Q: A proline sits in a loop of bacterial dUTP diphosphatase, with arginines nearby. How does this antibody Fv meet that site?

Target: MTQELSVQFQRLPSNPDLPLPARATPQAAGYDIRSAIEVVQNPGEIRLISTGLIMELPEGMECQVRPRSGLALKYGITLPNSPGTIDPDYRGEVKIIIQNLGSEQVTLIRGERVAQLVFSLLKAPKFRGERT

Starting binder: VH: EVQLVESGGGLVQPGRSLKLSCLASGSTSGIYSMKWIRQAPGKGLEWVASIFPEDDETYYADTVKGRFTISRDNARNTLYLQMTSLRSEDTALYYCAARADYEIGQLREFWGPGTVVTVSS VL: EIVLTQSPTTMAASPGEKVTLNCLASSSVNIITWYQQKSGASPKLWIYGTSNLASGVPNRFSGSGSGTSYSLAISSMEAEDVATYYCLHIKSPSSRTFGAGTKLELK

Computed backbone of the complex, before any changes:
Amino acid sequence: MTQELSVQFQRLPSNPDLPLPARATPQAAGYDIRSAIEVVQNPGEIRLISTGLIMELPEGMECQVRPRSGLALKYGITLPNSPGTIDPDYRGEVKIIIQNLGSEQVTLIRGERVAQLVFSLLKAPKFRGERT
Amino acid sequence: EVQLVESGGGLVQPGRSLKLSCLASGSTSGIYSMKWIRQAPGKGLEWVASIFPEDDETYYADTVKGRFTISRDNARNTLYLQMTSLRSEDTALYYCAARADYEIGQLREFWGPGTVVTVSS
Amino acid sequence: EIVLTQSPTTMAASPGEKVTLNCLASSSVNIITWYQQKSGASPKLWIYGTSNLASGVPNRFSGSGSGTSYSLAISSMEAEDVATYYCLHIKSPSSRTFGAGTKLELK
Repeated sequence: MTQELSVQFQRLPSNPDLPLPARATPQAAGYDIRSAIEVVQNPGEIRLISTGLIMELPEGMECQVRPRSGLALKYGITLPNSPGTIDPDYRGEVKIIIQNLGSEQVTLIRGERVAQLVFSLLKAPKFRGERT
Repeated sequence: EVQLVESGGGLVQPGRSLKLSCLASGSTSGIYSMKWIRQAPGKGLEWVASIFPEDDETYYADTVKGRFTISRDNARNTLYLQMTSLRSEDTALYYCAARADYEIGQLREFWGPGTVVTVSS
Repeated sequence: EIVLTQSPTTMAASPGEKVTLNCLASSSVNIITWYQQKSGASPKLWIYGTSNLASGVPNRFSGSGSGTSYSLAISSMEAEDVATYYCLHIKSPSSRTFGAGTKLELK
């Protein structure tokens, strides 16, 4: 029996039109997520990027926010908290923390793919301590 | 599927008010944005106002800000556009539209047939 | 504050011809939306996210572009493609701009 897991998205006013996160290929592990804002990012600067999306994960699933290699290579953009973890009970807007590690100012235009989402099933092991 | 039907258009004098309605029916549970778009005779499309059902946030084009109010009544599945201080430039066919995401990567948009507003003496 | 300039204003094409409609933005954007409107009918969402066909749109249509230059293409014109096509950009929730449209006619 095949179980289907679904991830629900709600759109905020900043994101009425951007494509929902999607994989570049059917076999890709990551789903690209886009910025709902334009931001000018100076070297060394850490910024919080709104995506305009609220994500509802099913029970037992986590989502990790990982860097896109294209932004890292082209601009030196990283996610300083990578991998960020989104728990299944989180109900706030998905926001991406980025840092410009390059030497030049970067403008990220609204709709730019700024991170990728990777989904995994959780296991909740029991921990057992030694007696002695 | 969502069906939208506008009503409330008509001939009005400049300076007067008019309230448009848009009744939504069908599978309305995926709608995340509703809006009014207008089209003057022989002209292109112009965005007028939008409302986002989750928090009832509203947004207006500069040309109508302060004169028009978008609102909705969830119990009646109805979107409204209250228009005040009408001008001849507001003469247009007014469309109601709704946008929905039912599945990841599938964005759908539904439009009504429109209602005509004519602002003239 | 983004201006979208669509060209040509009017275009005629014979059945089977390739058609390209252009949308030029006054500054760089990432996403353009396209609408089709047939005479006497409501607009229809045609292409979203620059290149994604809306439900029911024939595969002969495609969207492409980057920076300031975007296009809608029809690989082989058909009579049912006669319509006016509008591009749209959303800069923010309060800033949404349509182009003036391109009227596509049958030659």

A: All structures and effects here come from computation, not experiment. Numbering is sequential along each chain; binder residues carry VH or VL, and the rest are the target's.

That proline is P16. VH Y32 and VH R99 hydrogen-bond to its backbone, while VH Y32, VH F52 and VL I90 pack against it. R11 forms a salt bridge with VH D101 and a hydrogen bond with VH Y32. VH F52 and VH Y59 cover P13, and VL N30 holds a second loop at I109 to G111.

Q: Would VH Y32Q and R99S with VL V29L and I90P be a step backward?

A: Yes, predicted binding worsens sharply, with no reliable pose. The mutations replace the ring lying against R11 and P16, and proline at VL 90 may distort a backbone that hydrogen-bonds to R110. No single cause is isolated.

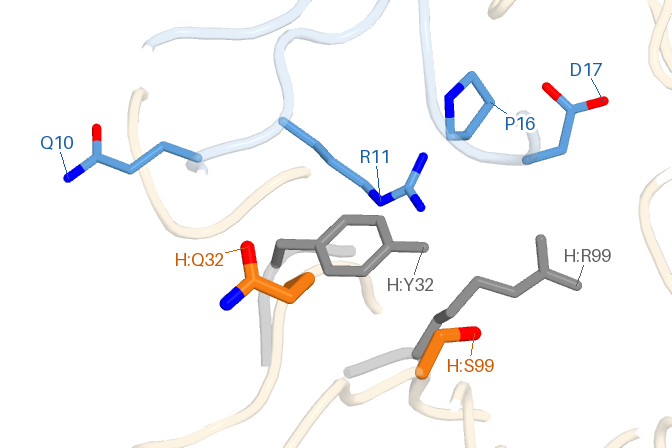
VH Y32Q and R99S overlaid on the earlier pose near Q10, R11, P16 and D17, with old side chains gray, new ones orange and target residues blue. Dashes in these pictures mark polar contacts in a single prediction; some don't hold up in repeat predictions, and the text doesn't count them.

Q: Do VH Y32F and R99I make a better or a worse binder?

A: A far worse one, as modelled. Phenylalanine keeps the ring but lacks the hydroxyl, and isoleucine cannot copy arginine's hydrogen bond to P16. With the pose uncertain, blaming the hydroxyl is an inference.

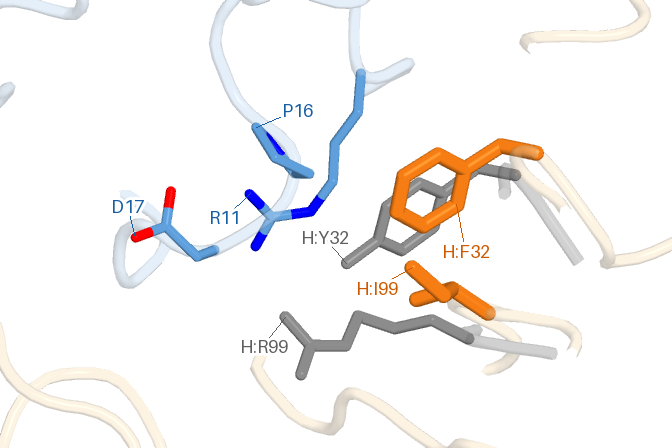
VH Y32F and R99I beside R11, P16 and D17.

Q: How would you categorise VH F52R, R99K and I104G with VL I31Y?

A: Strongly affinity-reducing in the prediction, with no settled pose. Hydrophobic packing may suffer, since VH F52 lies against P13 and P16, VH I104 against V7, and VL I31 against L18.

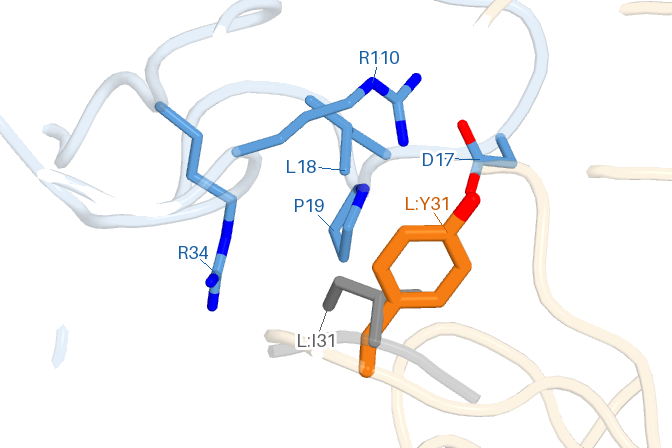
VL I31Y overlaid on the earlier pose near D17, L18 and P19.

Q: What is the net effect of VH Y32S, R99K and D101E with VL S28A?

A: A large predicted loss, leaving the pose unresolved. Serine removes the ring covering R11 and P16. Glutamate keeps the charge facing R11, but its extra length may misplace the salt bridge.

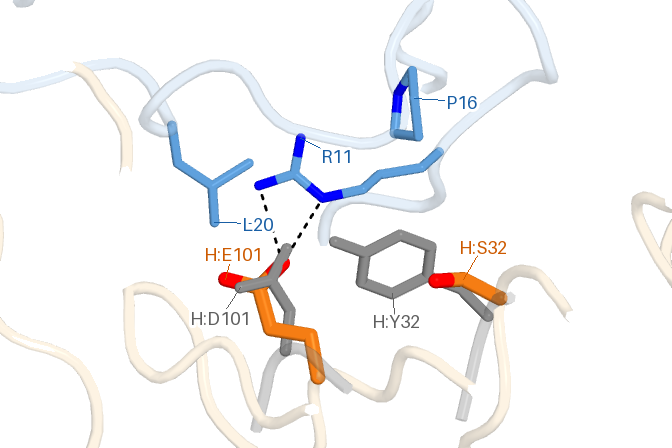
VH Y32S and D101E beside R11, P16 and L20.

Q: Quick check on VH F52W and I104L: gain, loss, or wash?

A: A large computed gain, and this variant becomes the template for further mutations. In CDR-H2, tryptophan keeps the P13 and P16 contacts and also reaches L12. VH L104 loses the V7 contact, while VH D101 now packs against R11 too. A broader ring covering more of the loop is the likely benefit, though the mutations come together.

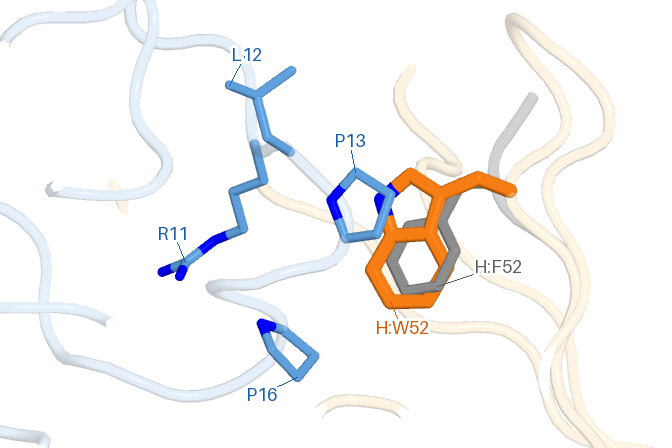
VH F52W beside R11, L12, P13 and P16.

Q: Would VH G30D, E54D, R99Y and L104I be a step backward?

A: Yes, a long one for predicted binding. VH Y99 trades the P16 hydrogen bond for packing, VH D54 loses a light touch on Q10, VH I104 grazes V7 and L20, and VH D30 makes no lasting contact. These modest shifts don't explain the drop.

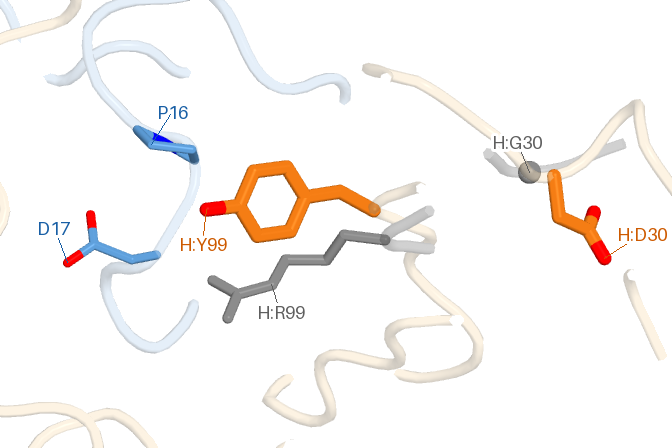
VH R99Y and G30D, shown with P16 and D17.

Q: Is the binder better or worse with VH D101M and VL S28A?

A: Far worse by prediction, with no dependable pose. VL S28 only brushes I109, so the likelier cause is neutral methionine giving up the R11 salt bridge.

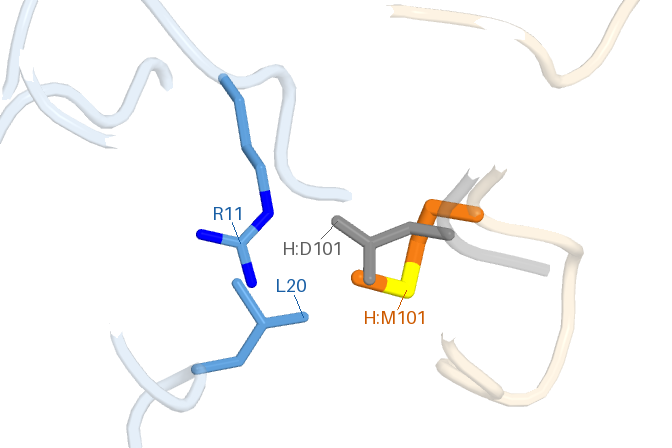
VH D101M overlaid on the earlier pose near R11 and L20.

Q: Categorise VH G30D with Y59W: affinity-enhancing, reducing, or neutral?

A: Predicted to be strongly affinity-reducing. In the template, VH G30 has no stable contact and VH Y59 rests on P13. The variant has no trustworthy pose, so contacts leave the cause open.

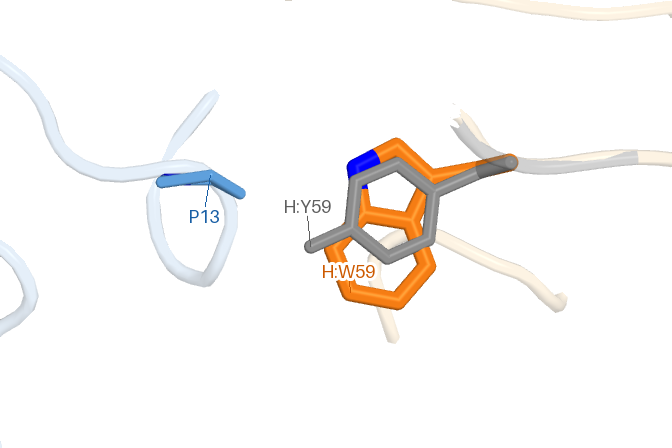
VH Y59W overlaid on the earlier pose near P13.

Q: What is the net effect of VH Y59F and D101G with VL N30L and G49D?

A: A large loss in modelled binding, without a clear pose. The side chains that pair with R11 and hydrogen-bond to the I109 and R110 backbone are gone. VL D49 might also repel nearby D17.

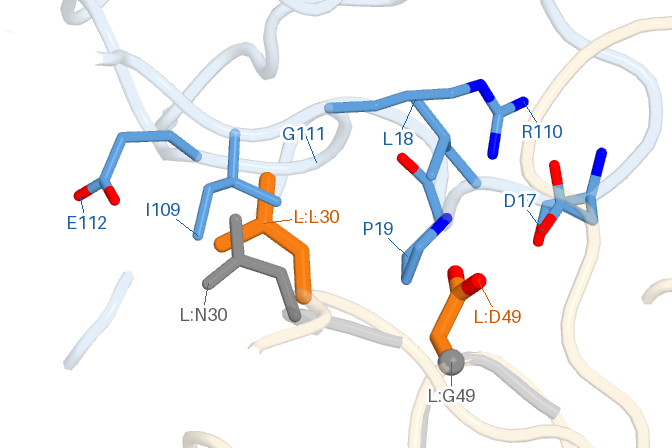
VL N30L and G49D overlaid on the earlier pose near D17, P19, I109 and R110.

Q: VH E54D with Y59W: gain, loss, or wash?

A: A heavy predicted loss, with no reliable placement. The acid grazing Q10 shortens and the ring on P13 grows. Both changes are conservative, and the old contacts offer little explanation.

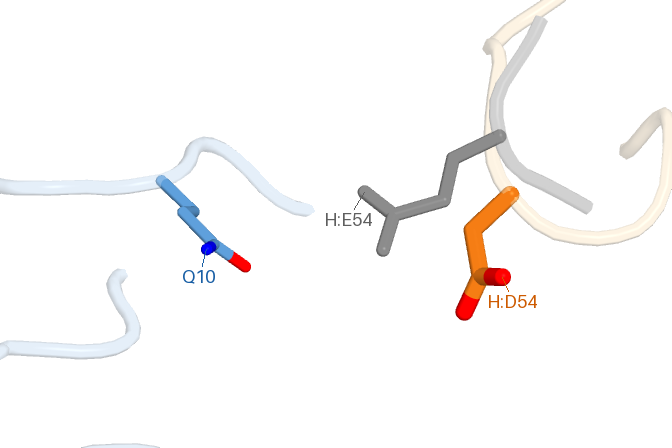
VH E54D overlaid on the earlier pose near Q10.

Q: Would VH W52F with R99Y set the binder back?

A: Yes, expected binding worsens greatly and the pose becomes uncertain. The smaller ring at VH 52 probably gives up L12, and tyrosine may fit poorly where VH R99 meets P16.

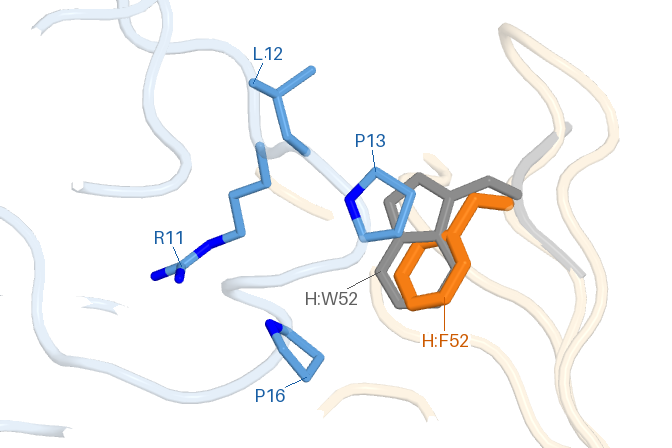
VH W52F overlaid on the earlier pose near R11, L12, P13 and P16.

Q: Do VH Y32T and VL I31Y give a better or a worse binder?

A: A much worse one in the prediction, with no firm pose. Threonine probably cannot span R11 and P16 as tyrosine does, while a ring at VL 31 may crowd L18 and P19.

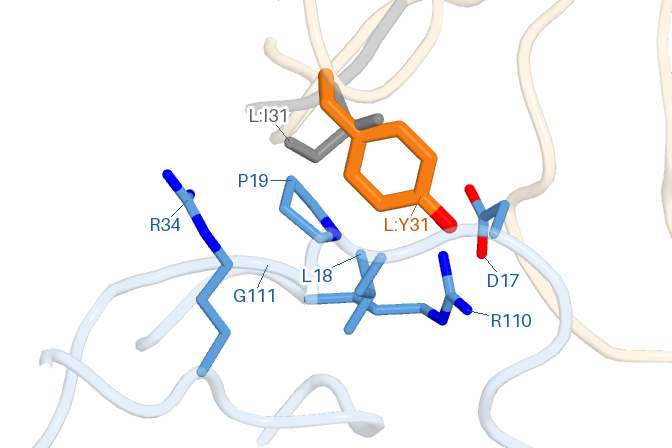
VL I31Y overlaid on the earlier pose near L18, P19, R34 and R110.

Q: Which category fits VH Y59F with G105N?

A: Strongly affinity-reducing, as computed. Phenylalanine keeps a ring for P13 but drops the hydroxyl, and asparagine may strain CDR-H3 where glycine skims L20. No convincing pose emerges to decide between them.

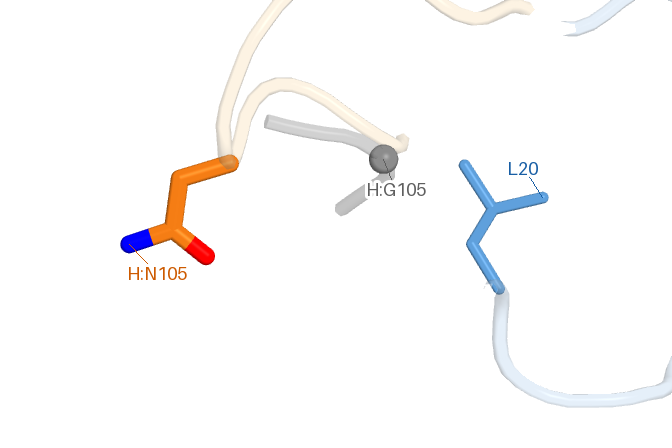
VH G105N overlaid on the earlier pose near L20.

Q: What is the net effect of VH E54D, Y59W, R99L and Q106E?

A: A net gain in predicted binding, making this the new template. VH W59 still packs against P13, VH L99 only brushes P16 without the hydrogen bond, and VH D54 and E106 make no steady contact. VL I31 loses P19. These contacts don't explain the gain. Since VH E54D and Y59W fare badly as a pair, VH R99L, Q106E or both apparently make the difference.

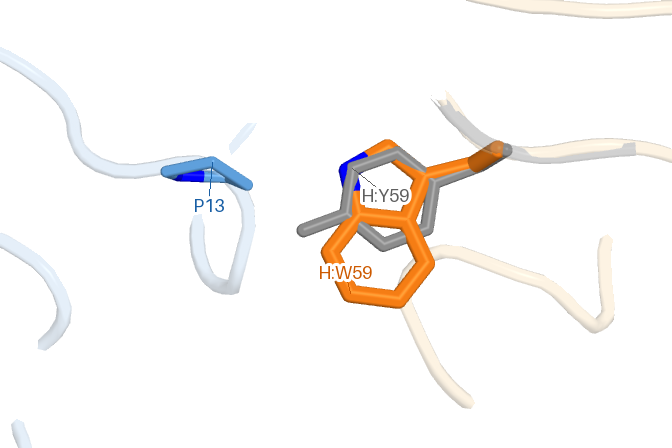
VH Y59W beside P13.

Q: VH L99P with L107D: gain, loss, or wash?

A: A large modelled loss, with the pose unresolved. VH L107 packs against D17, so aspartate there would probably bring like charges together. Proline may also bend the base of CDR-H3.

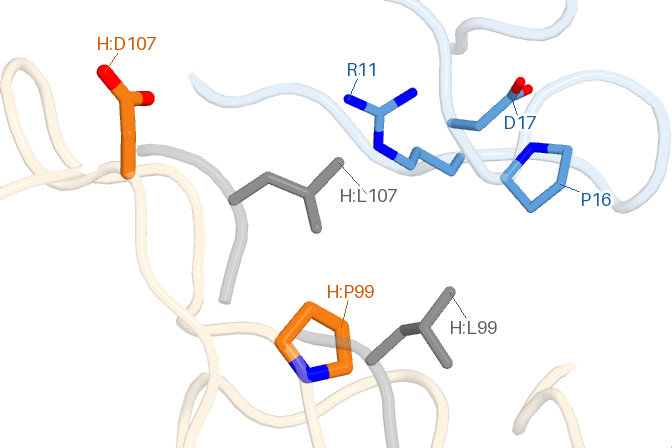
VH L107D and L99P beside R11, P16 and D17.

Q: Would VH Y32F and W59Y with VL S28G and G49P be a step backward?

A: Yes, predicted binding falls steeply, and no pose is dependable. Losing the VH Y32 hydroxyl plausibly costs the P16 hydrogen bond, though proline near P19 or the smaller ring on P13 could contribute.

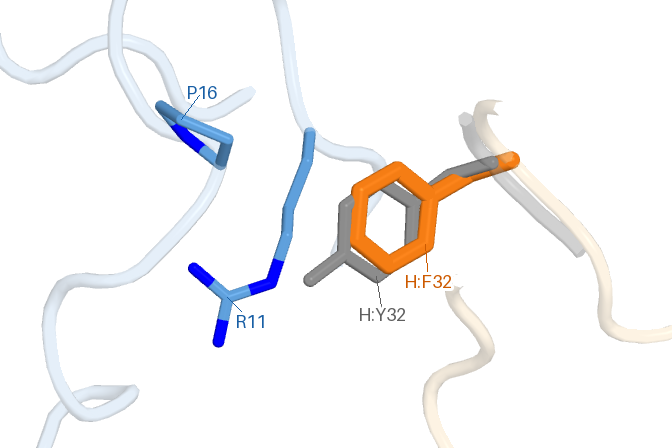
VH Y32F beside R11 and P16.

Q: Better or worse with VH G105K and VL N30I?

A: Worse, by prediction. VL I30 packs along I109 to E112 but loses asparagine's hydrogen bonds to the target backbone, and VH K105 loses glycine's slight touch on L20. Wider packing seems not to repay those bonds, although lysine may share the blame.

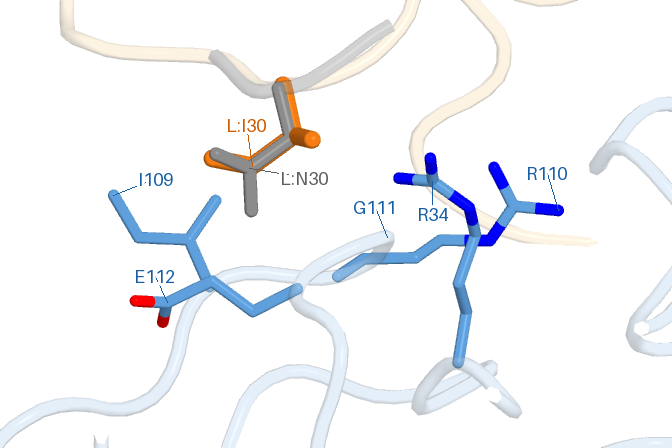
VL N30I beside R34, I109, R110, G111 and E112.

Q: Which design comes out best?

A: The template carrying VH F52W, E54D, Y59W, R99L, I104L and Q106E. It has a confidently modelled interface and is predicted to bind far better than the start.

Final binder: VH: EVQLVESGGGLVQPGRSLKLSCLASGSTSGIYSMKWIRQAPGKGLEWVASIWPDDDETWYADTVKGRFTISRDNARNTLYLQMTSLRSEDTALYYCAALADYELGELREFWGPGTVVTVSS VL: EIVLTQSPTTMAASPGEKVTLNCLASSSVNIITWYQQKSGASPKLWIYGTSNLASGVPNRFSGSGSGTSYSLAISSMEAEDVATYYCLHIKSPSSRTFGAGTKLELK

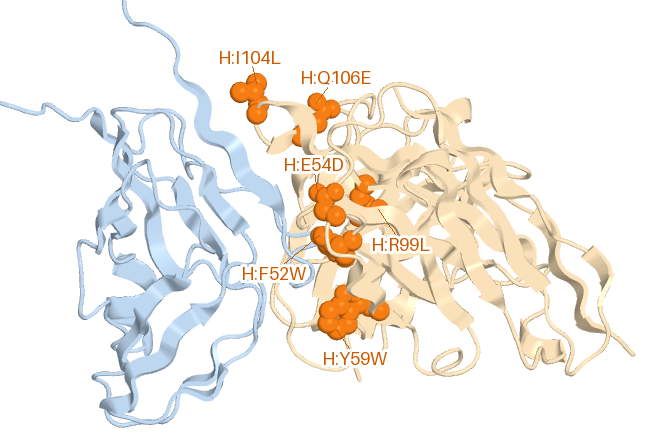
The final complex, with the target pale blue, the binder pale orange and side chains that differ from the start as orange spheres.

Q: What does this target want from a binder?

A: The predictions favor aromatic cover for its prolines. Tryptophan at VH 52 spans L12, P13 and P16 and, in the final design, hydrogen-bonds to the R11 backbone. Tyrosine at VH 32 packs against R11 and P16 and bonds to the P16 backbone. A ring at VH 59 covers P13, with tryptophan's success depending on accompanying mutations.

They also favor polar anchors, with aspartate at VH 101 for R11 and asparagine at VL 30 for the I109 and R110 backbone. Nonpolar side chains fill in around them: VH L107 on D17, VL I31 on L18, VL I90 on P16 and D17, and VL P93 on P13 and S14. The hydrogen bond from VH 99 appears dispensable in the final setting.

The predictions disfavor replacing VH Y32 or either anchor, placing acids near D17, putting tyrosine at VL 31, and adding prolines to the binding loops. Each warning is an inference from variants with several mutations.